Side-chain swaps in a minibinder against a Paenibacillus exosporium protein

The starting design was a 69-residue minibinder that lay with its first strand along the strands of its target, the exosporium leader peptide from Paenibacillus, while a helix and a loop rested on the neighboring surface.

The target sequence, possibly a single domain of the protein, was: MVKTLDARTSQGSNGQNIVTPSFTNGVPQLFAQVGLQVNNPGMVIRTFFSGIVEVTADQLPVNGNLVIEVYRGLGSSQQLVYRAGTIVLDNPFFSPCVLSFSGSDYNVTPPVNGQLVYSVYAIFTYNPIYNVSNLRLGPESFNATVYSND

The starting binder was: SPDASFELETKDIDGVPTDVVTIAARPGSSSREEALAAARAYEEELREDHARAGTALFGQRVEFRIVIE

Backbone model:
Amino acid sequence: MVKTLDARTSQGSNGQNIVTPSFTNGVPQLFAQVGLQVNNPGMVIRTFFSGIVEVTADQLPVNGNLVIEVYRGLGSSQQLVYRAGTIVLDNPFFSPCVLSFSGSDYNVTPPVNGQLVYSVYAIFTYNPIYNVSNLRLGPESFNATVYSND
Amino acid sequence: SPDASFELETKDIDGVPTDVVTIAARPGSSSREEALAAARAYEEELREDHARAGTALFGQRVEFRIVIE
């Protein structure tokens, strides 16, 4: 039988009203992080997750790349489990640009202390000869649910 | 710890963008004191990790809070 062990959300904003600084070119920025309880798991542990990040292109002088990376664990034990990306066009007809993503992490090793951490980073990259600001709009959110099979 | 979980959200606190890590102590069948101890241990681990990487690799201000669920 499949059972839900825990579900958590991480939300920086639920609309276009984000207060955090815009992206630094090519620098990963943590926008979401959750710690899930894994109590009495069965033999198979799986996590399903989804999230969203939104950027503007109306002041972007060239096309850019937006990448989302999801890591399992903390510190030196972090492991990349999901990566998705999109091209952000420098065309106002495609602004704002929304990256909605969903994925799974399967065959998760039971955490020794019952702690299952996911950290989510956004990386925006563009031609470095330009100085671009205020690319980050919101919404920014992430949710994860961990299941086990008995 | 099996008695605690956490969520990170970003807020404006006094005009400063702040990553707020809310650690939920969840007693379940454990005592309230056991769940709070687990939440405090989780906070110390998360503080150490965020301090090592700067504000979780982005240099933002980080604040930790414990609540009971």
């Amino acid at each position: 039988m499949v059972k839900t062990l825990d579900a958590r959300t991480s939300q920086g904003s639920n609309g276009q009203n984000i207060v955090t600084p815009s992206f630094t070119n090519g620098v990963p920025q943590l926008f979401a992080q959750v710690g899930l309880q894994v109590n009495n798991p069965g033999m198979v542990i799986r996590t399903f997750f989804s999230g969203i990040v939104e950027v503007t292109a109306d002041q972007l002088p060239v096309n850019g790349n937006l990448v989302i990376e999801v890591y399992r664990g903390l510190g030196s034990s972090q492991q990349l489990v999901y990566r998705a990306g999109t091209i952000v066009l420098d065309n106002p007809f495609f602004s704002p640009c929304v990256l909605s993503f969903s994925g799974s992490d399967y065959n998760v090793t039971p955490p020794v202390n019952g702690q299952l951490v996911y950290s989510v980073y956004a990386i925006f990259t563009y031609n470095p000869i330009y100085n671009v600001s205020n690319l980050r709009l919101g919404p920014e959110s992430f949710n994860a649910t961990v299941y086990s099979n008995d | 710890s099996p008695d605690a979980s956490f969520e990170l959200e970003t807020k404006d606190i006094d005009g400063v963008p702040t990553d707020v890590v809310t650690i939920a102590a969840r007693p379940g069948s454990s005592s309230r004191e056991e769940a709070l101890a687990a939440a405090r241990a989780y906070e110390e681990e998360l503080r150490e990790d965020h301090a090592r990487a700067g504000t979780a690799l982005f240099g933002q201000r980080v604040e930790f809070r414990i609540v009971i669920e």

On the binder's first strand, Phe6 sat against target Gln33, Val34, Gly35 and Val117, Glu7 formed a salt bridge with target Arg8, and Leu8 paired its backbone with target Gln33. From the binder's helix, Tyr42 met target Gln115, while Glu45, Leu46 and Asp49 gathered around target Leu74.

All structures here were computed, and every binding outcome is a prediction drawn from them, not a measurement. Each step applied one or more swaps to the template, meaning the best design so far, and was judged against it.

Step 1 changed binder phenylalanine 6 to isoleucine, and the predicted verdict was that binding worsened. The ring had covered a patch of target built around Gly35 and two valines, whereas the variant could not be placed reliably. Glycine leaves a flat opening on a strand, which a ring probably covers better than a short, branched side chain does. Phe6 stayed.

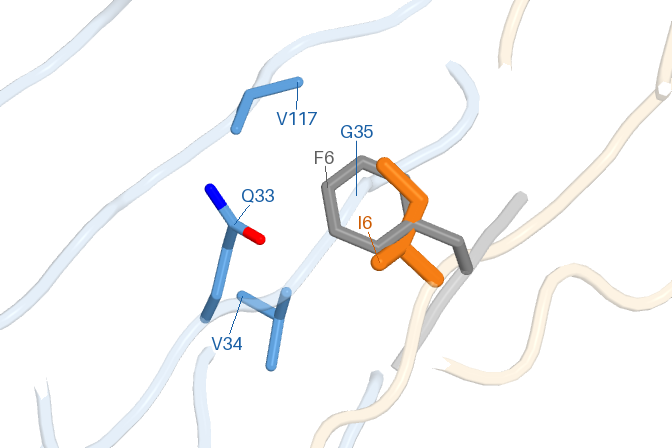
Binder phenylalanine 6 to isoleucine, with the old side chain in gray, the new one in orange and target Gln33, Val34, Gly35 and Val117 in blue. The close-ups each come from a single predicted structure, whose polar contacts are dashed; some don't hold up in repeat predictions, and the text doesn't count them.

Step 2 swapped binder glutamate 9 to histidine, and the variant's predicted affinity rose far above the template's. The glutamate, on the first strand, had only grazed target Ser10 and Gln11. Histidine lay against target Thr9, Ser10 and Gln11 and hydrogen-bonded to the backbones of Thr9 and Gln11. A compact ring able to both pack and hydrogen-bond seemed well suited to this polar strand. The variant became the template.

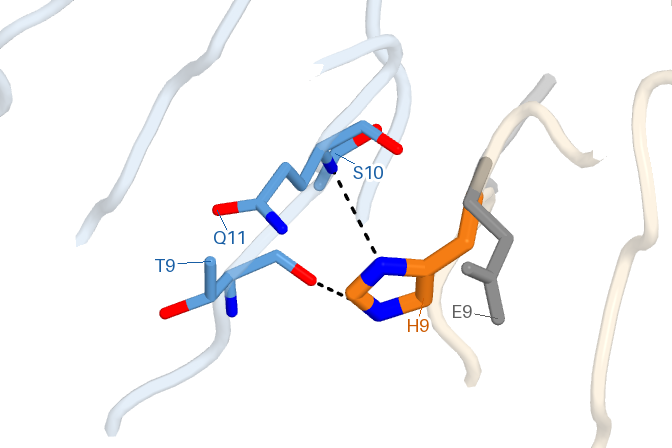
Binder glutamate 9 to histidine, beside target Thr9, Ser10 and Gln11.

In step 3, threonine 10 to glutamine yielded a binder expected to grip less firmly than the template. Both residues paired their backbone with target Gln11 and rested on target Gly12, so the local contacts did not explain the drop. Nearby, however, binder Leu8 lost its backbone bond to target Gln11. Threonine favors strand geometry and may have kept this segment aligned. Thr10 was retained.

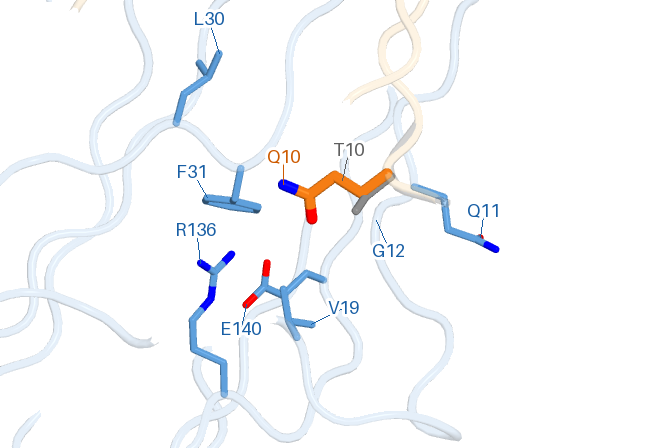
Binder threonine 10 to glutamine, with target residues including Gln11, Gly12 and Phe31.

Step 4 combined phenylalanine 58 to proline with glutamine 60 to glutamate in the binder's loop, and the modeled complex suggested tighter binding. Phe58 had touched target Pro21, Thr24 and Gln29, whereas Pro58 settled on target Leu30 and Phe31. Binder position 60 gave up its hydrogen bond to target Thr20. A stiffer loop on a more hydrophobic patch could explain the gain, although neither swap was tested alone. Both entered the template.

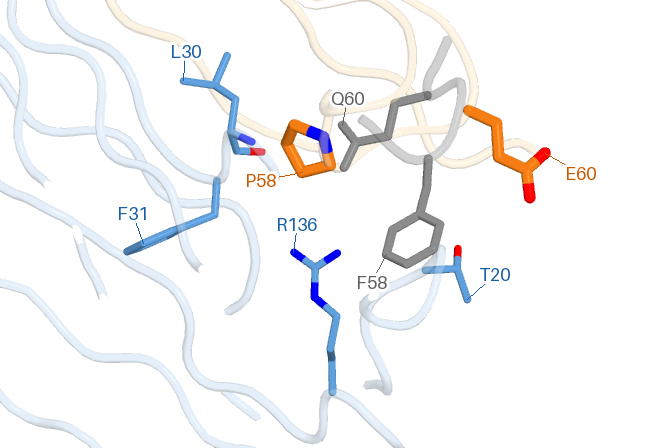
Binder phenylalanine 58 to proline and glutamine 60 to glutamate near target Thr20, Leu30 and Phe31, with the old binder laid onto the new pose.

Step 5 changed binder glutamate 7 to methionine and leucine 8 to tyrosine; put simply, the result was predicted to stick far less tightly. No dependable bound arrangement emerged. Methionine could not replace the salt bridge to target Arg8, and tyrosine may have been too bulky beside target Gln33, but their effects could not be separated. The template stood.

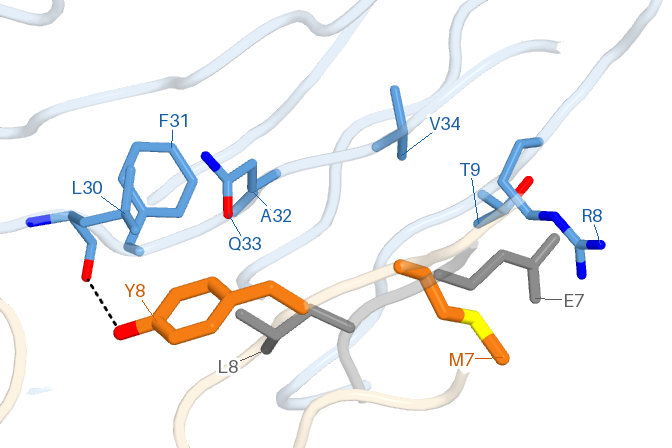
Binder glutamate 7 to methionine and leucine 8 to tyrosine, with target Arg8, Thr9 and Leu30 through Val34.

In step 6, the binder carrying glutamate 7 to leucine and proline 58 to methionine performed far worse than the template in the predictions. Leu7 still touched target Arg8 but lacked both the salt bridge and the hydrogen bond to the backbone of target Thr9. Met58 kept target Phe31 while trading Leu30 for Gly12. Lost polar bonds and a looser loop may both have contributed, and neither swap was kept.

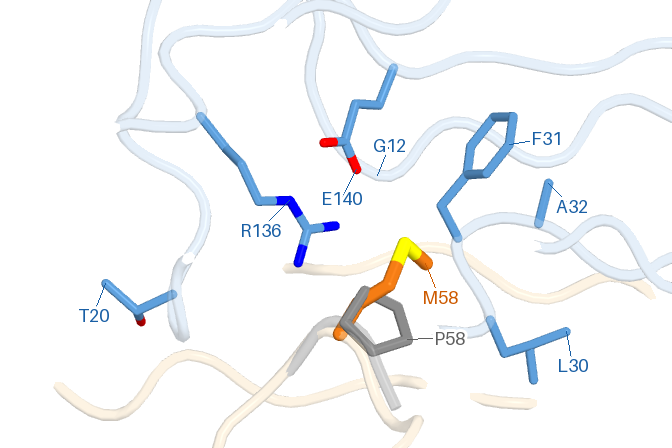
Binder proline 58 to methionine, with target residues including Gly12, Leu30 and Phe31.

Step 7 paired leucine 8 to phenylalanine with leucine 46 to arginine in the binder, and the computed verdict was much weaker binding. The binder shifted on the target, Phe8 lacked the old backbone bonds to target Ser10 and Gln33, and Arg46 left target Leu74. A ring may have crowded the strand pairing while a charged side chain spoiled the helix's hydrophobic contact. Both leucines stayed.

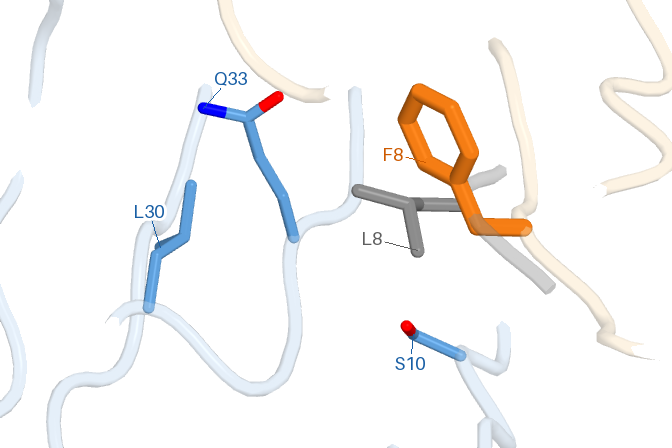
Binder leucine 8 to phenylalanine, beside target Ser10, Leu30 and Gln33.

Step 8 swapped binder leucine 8 to valine and leucine 57 to alanine, and predicted affinity sank below the template's. Val8 preserved the backbone bonds and the contact with target Gln33, while loop position 57 only brushed target Leu30 before and after. The contacts therefore offered no explanation, and the template was unchanged.

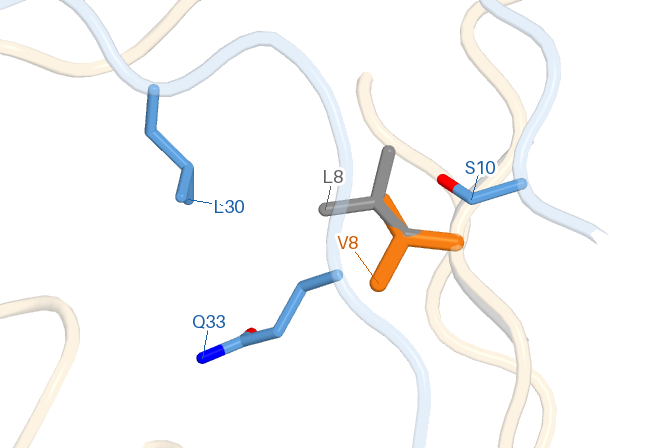
Binder leucine 8 to valine, beside target Ser10, Leu30 and Gln33.

In step 9, tyrosine 42 to phenylalanine gave a binder predicted to hold the target far less firmly. This helix residue lost only a hydroxyl, kept its contact with target Gln115 and added target Leu74, so its own contacts did not account for the fall. Elsewhere, binder Ala4 lost a backbone bond to target Gln37 and binder Glu7 lost its salt bridge, which hinted at an indirect effect on the seating of the strand. Tyr42 remained.

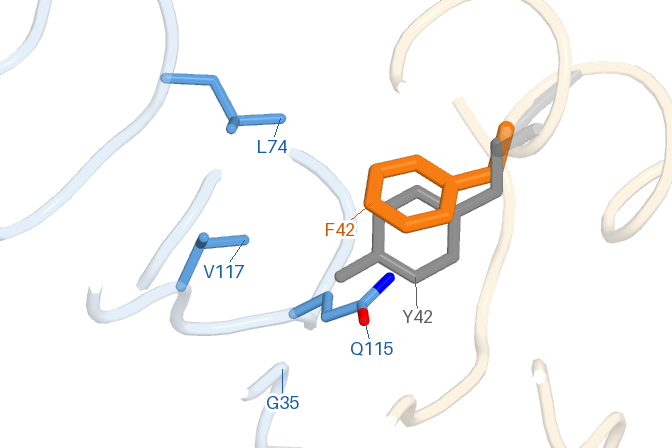
Binder tyrosine 42 to phenylalanine, among target Gly35, Leu74, Gln115 and Val117.

Step 10 joined binder phenylalanine 6 to isoleucine with leucine 8 to asparagine, and modeling suggested much looser binding. The variant had no trustworthy placement from which to read contacts. Isoleucine had already been unfavorable alone, and a small polar asparagine may also have weakened the packing against target Gln33. Both swaps were dropped.

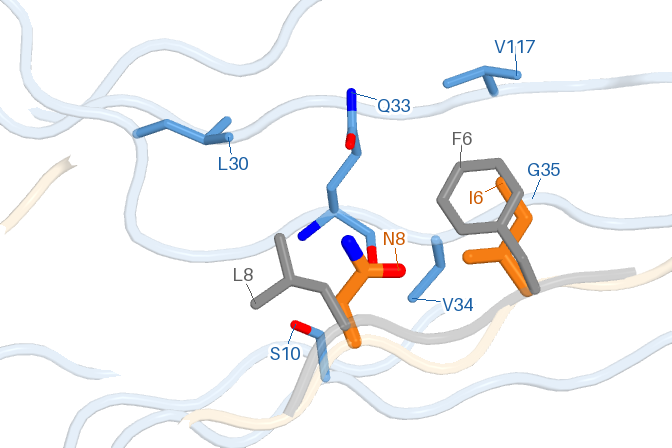
Binder phenylalanine 6 to isoleucine and leucine 8 to asparagine, laid onto the earlier design's pose near target Ser10, Gln33, Gly35 and Val117.

Step 11 changed leucine 57 to phenylalanine and proline 58 to valine; in plain terms, this binder was expected to stick less tightly. Phe57 made fuller contact with target Leu30, but Val58 let go of that residue and kept only target Phe31. The ring possibly failed to make up for the shape that proline gave the loop. The template stayed as it was.

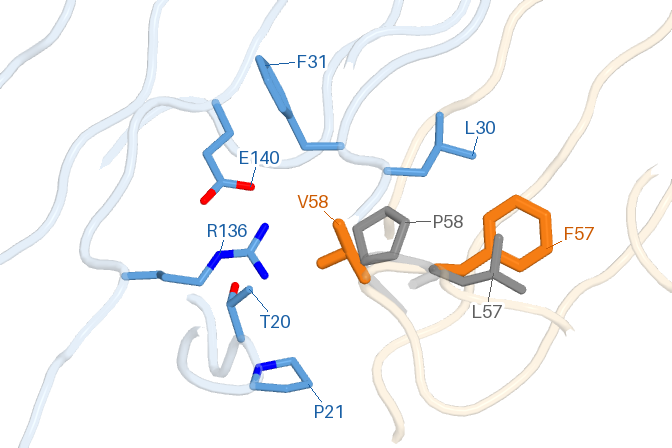
Binder leucine 57 to phenylalanine and proline 58 to valine, with target residues including Pro21, Leu30 and Phe31.

In step 12, the binder with alanine 53 to arginine and glutamate 60 to glutamine was predicted to perform better against the target than the template. Ala53, on the helix, had made no lasting contact. Arginine reached across to hydrogen-bond with target Gln78 and Tyr121 and lay against the tyrosine, while the restored Gln60 merely skimmed target Thr20 and Pro21. The long side chain's new bonds offered a plausible explanation, though the swaps were not separated. The gain came despite binder Glu7 losing its salt bridge, and both swaps were carried forward.

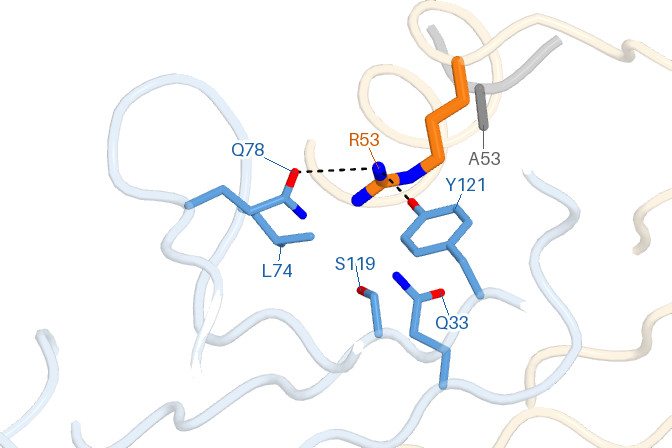
Binder alanine 53 to arginine, with target residues including Leu74, Gln78 and Tyr121.

Step 13 swapped binder arginine 26 to glutamine and leucine 57 to methionine, and the predicted verdict was that binding held steady. Gln26, on the second strand, removed a positive charge from the vicinity of target Arg8, while Met57 lost the contacts that leucine had by then made with target Pro21 and Gln29. The effects may have canceled, or both may have been small. Neither swap was adopted.

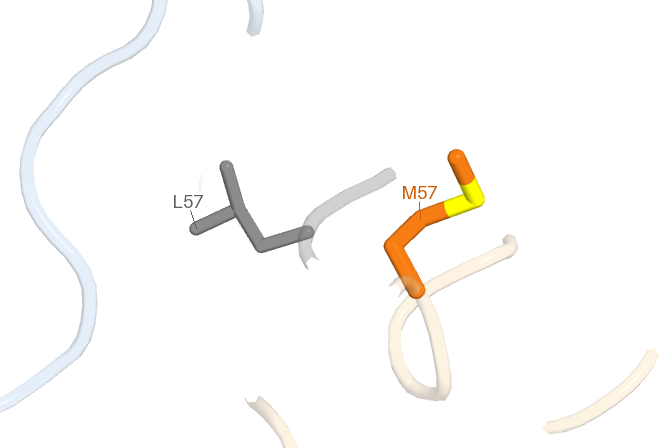
Binder leucine 57 to methionine, with the old binder laid onto the new pose and no target residue close enough to draw.

Step 14 combined binder histidine 9 to threonine with leucine 57 to tryptophan, and computed affinity fell below the template's. Trp57 spread over target Pro21, Ser22, Phe23, Gln29 and Arg136 and hydrogen-bonded to the backbone of target Leu30. The new threonine, however, hardly reached target Gln11 and made none of histidine's hydrogen bonds. Losses along the strand may have outweighed the broader loop contact, and the template was retained.

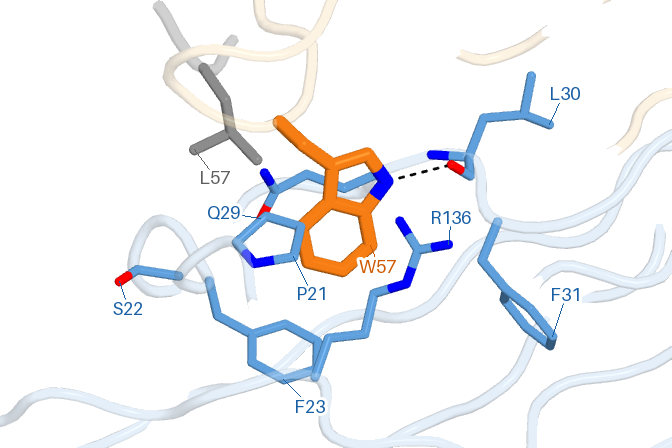
Binder leucine 57 to tryptophan, with target residues including Pro21, Phe23, Gln29 and Arg136.

In step 15, aspartate 3 to histidine and phenylalanine 6 to arginine produced a binder expected to grip far less firmly. Asp3 had touched target Gln37 and hydrogen-bonded to target Asn39, but the variant could not be positioned with any certainty. Putting a charge on the largely nonpolar patch under binder Phe6 was probably costly, though either swap could have contributed. Both were discarded.

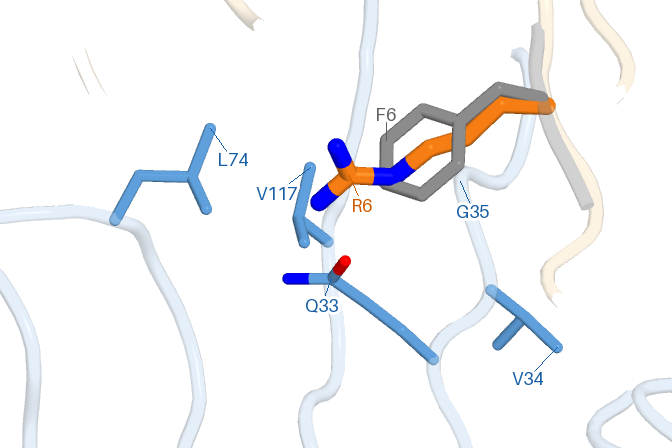
Binder phenylalanine 6 to arginine, among target Gln33, Val34, Gly35, Leu74 and Val117.

Step 16 changed binder phenylalanine 6 to isoleucine and glutamate 7 to phenylalanine, and the model pointed to much looser binding. No convincing complex resulted. The pair removed both the ring over target Gly35 and the carboxylate that bonded to the backbone of target Thr9. A ring at position 7 was presumably no substitute, since neighboring side chains on a strand point in opposite directions. The template was kept.

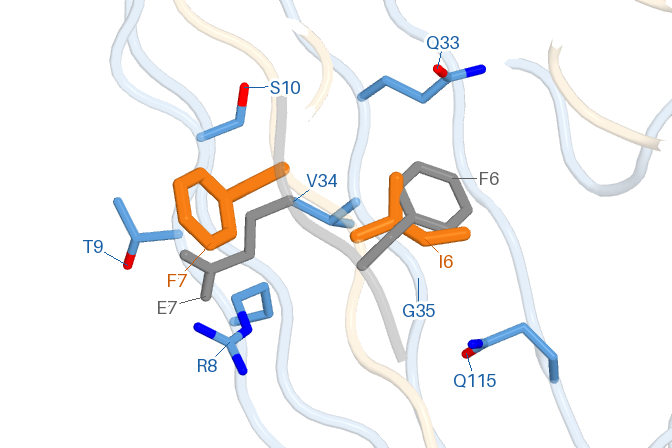
Binder phenylalanine 6 to isoleucine and glutamate 7 to phenylalanine, with target residues including Arg8, Thr9, Val34 and Gly35.

The best design of the series was the template from step 12, whose predicted binding was far better than that of the start and whose interface was modeled with confidence. It differed from the start at His9, Arg53 and Pro58, position 60 having returned to glutamine.

Its sequence was: SPDASFELHTKDIDGVPTDVVTIAARPGSSSREEALAAARAYEEELREDHARRGTALPGQRVEFRIVIE

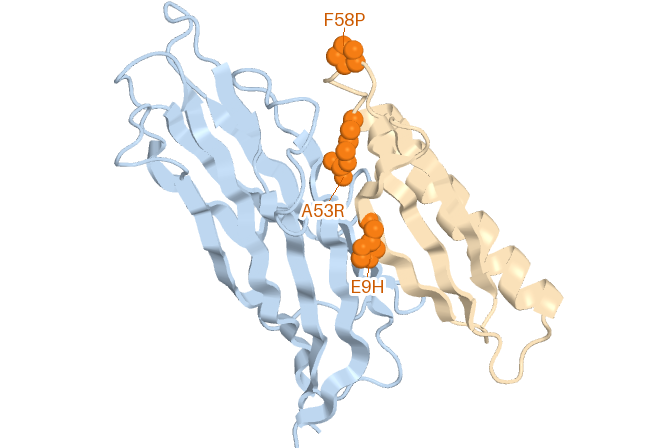
The whole final complex, with the target in pale blue, the binder in pale orange and the side chains that differ from the start as orange spheres.

For this target, the predictions favored a binder strand with intact backbone pairing and closely fitted side chains. That meant an aromatic ring at position 6 over target Gly35 and Val117, glutamate at 7 beside target Arg8 and Thr9, a medium-sized leucine at 8, and threonine at 10. Histidine at 9, packing and hydrogen-bonding along target Thr9 to Gln11, was the only gain traced to a single swap. On the binder's helix, the predictions favored tyrosine with its hydroxyl at 42, leucine at 46 against target Leu74, and a long hydrogen-bond donor at 53 reaching target Gln78 and Tyr121. In the loop they favored proline at 58. The preferences at 7, 8, 46, 53 and 58 rested on paired swaps and were therefore less certain.

The changes to avoid, by the same predictions, were removing the ring at binder position 6, making 7 hydrophobic, resizing 8, and giving up hydrogen bonds along the strand in exchange for more contact in the loop.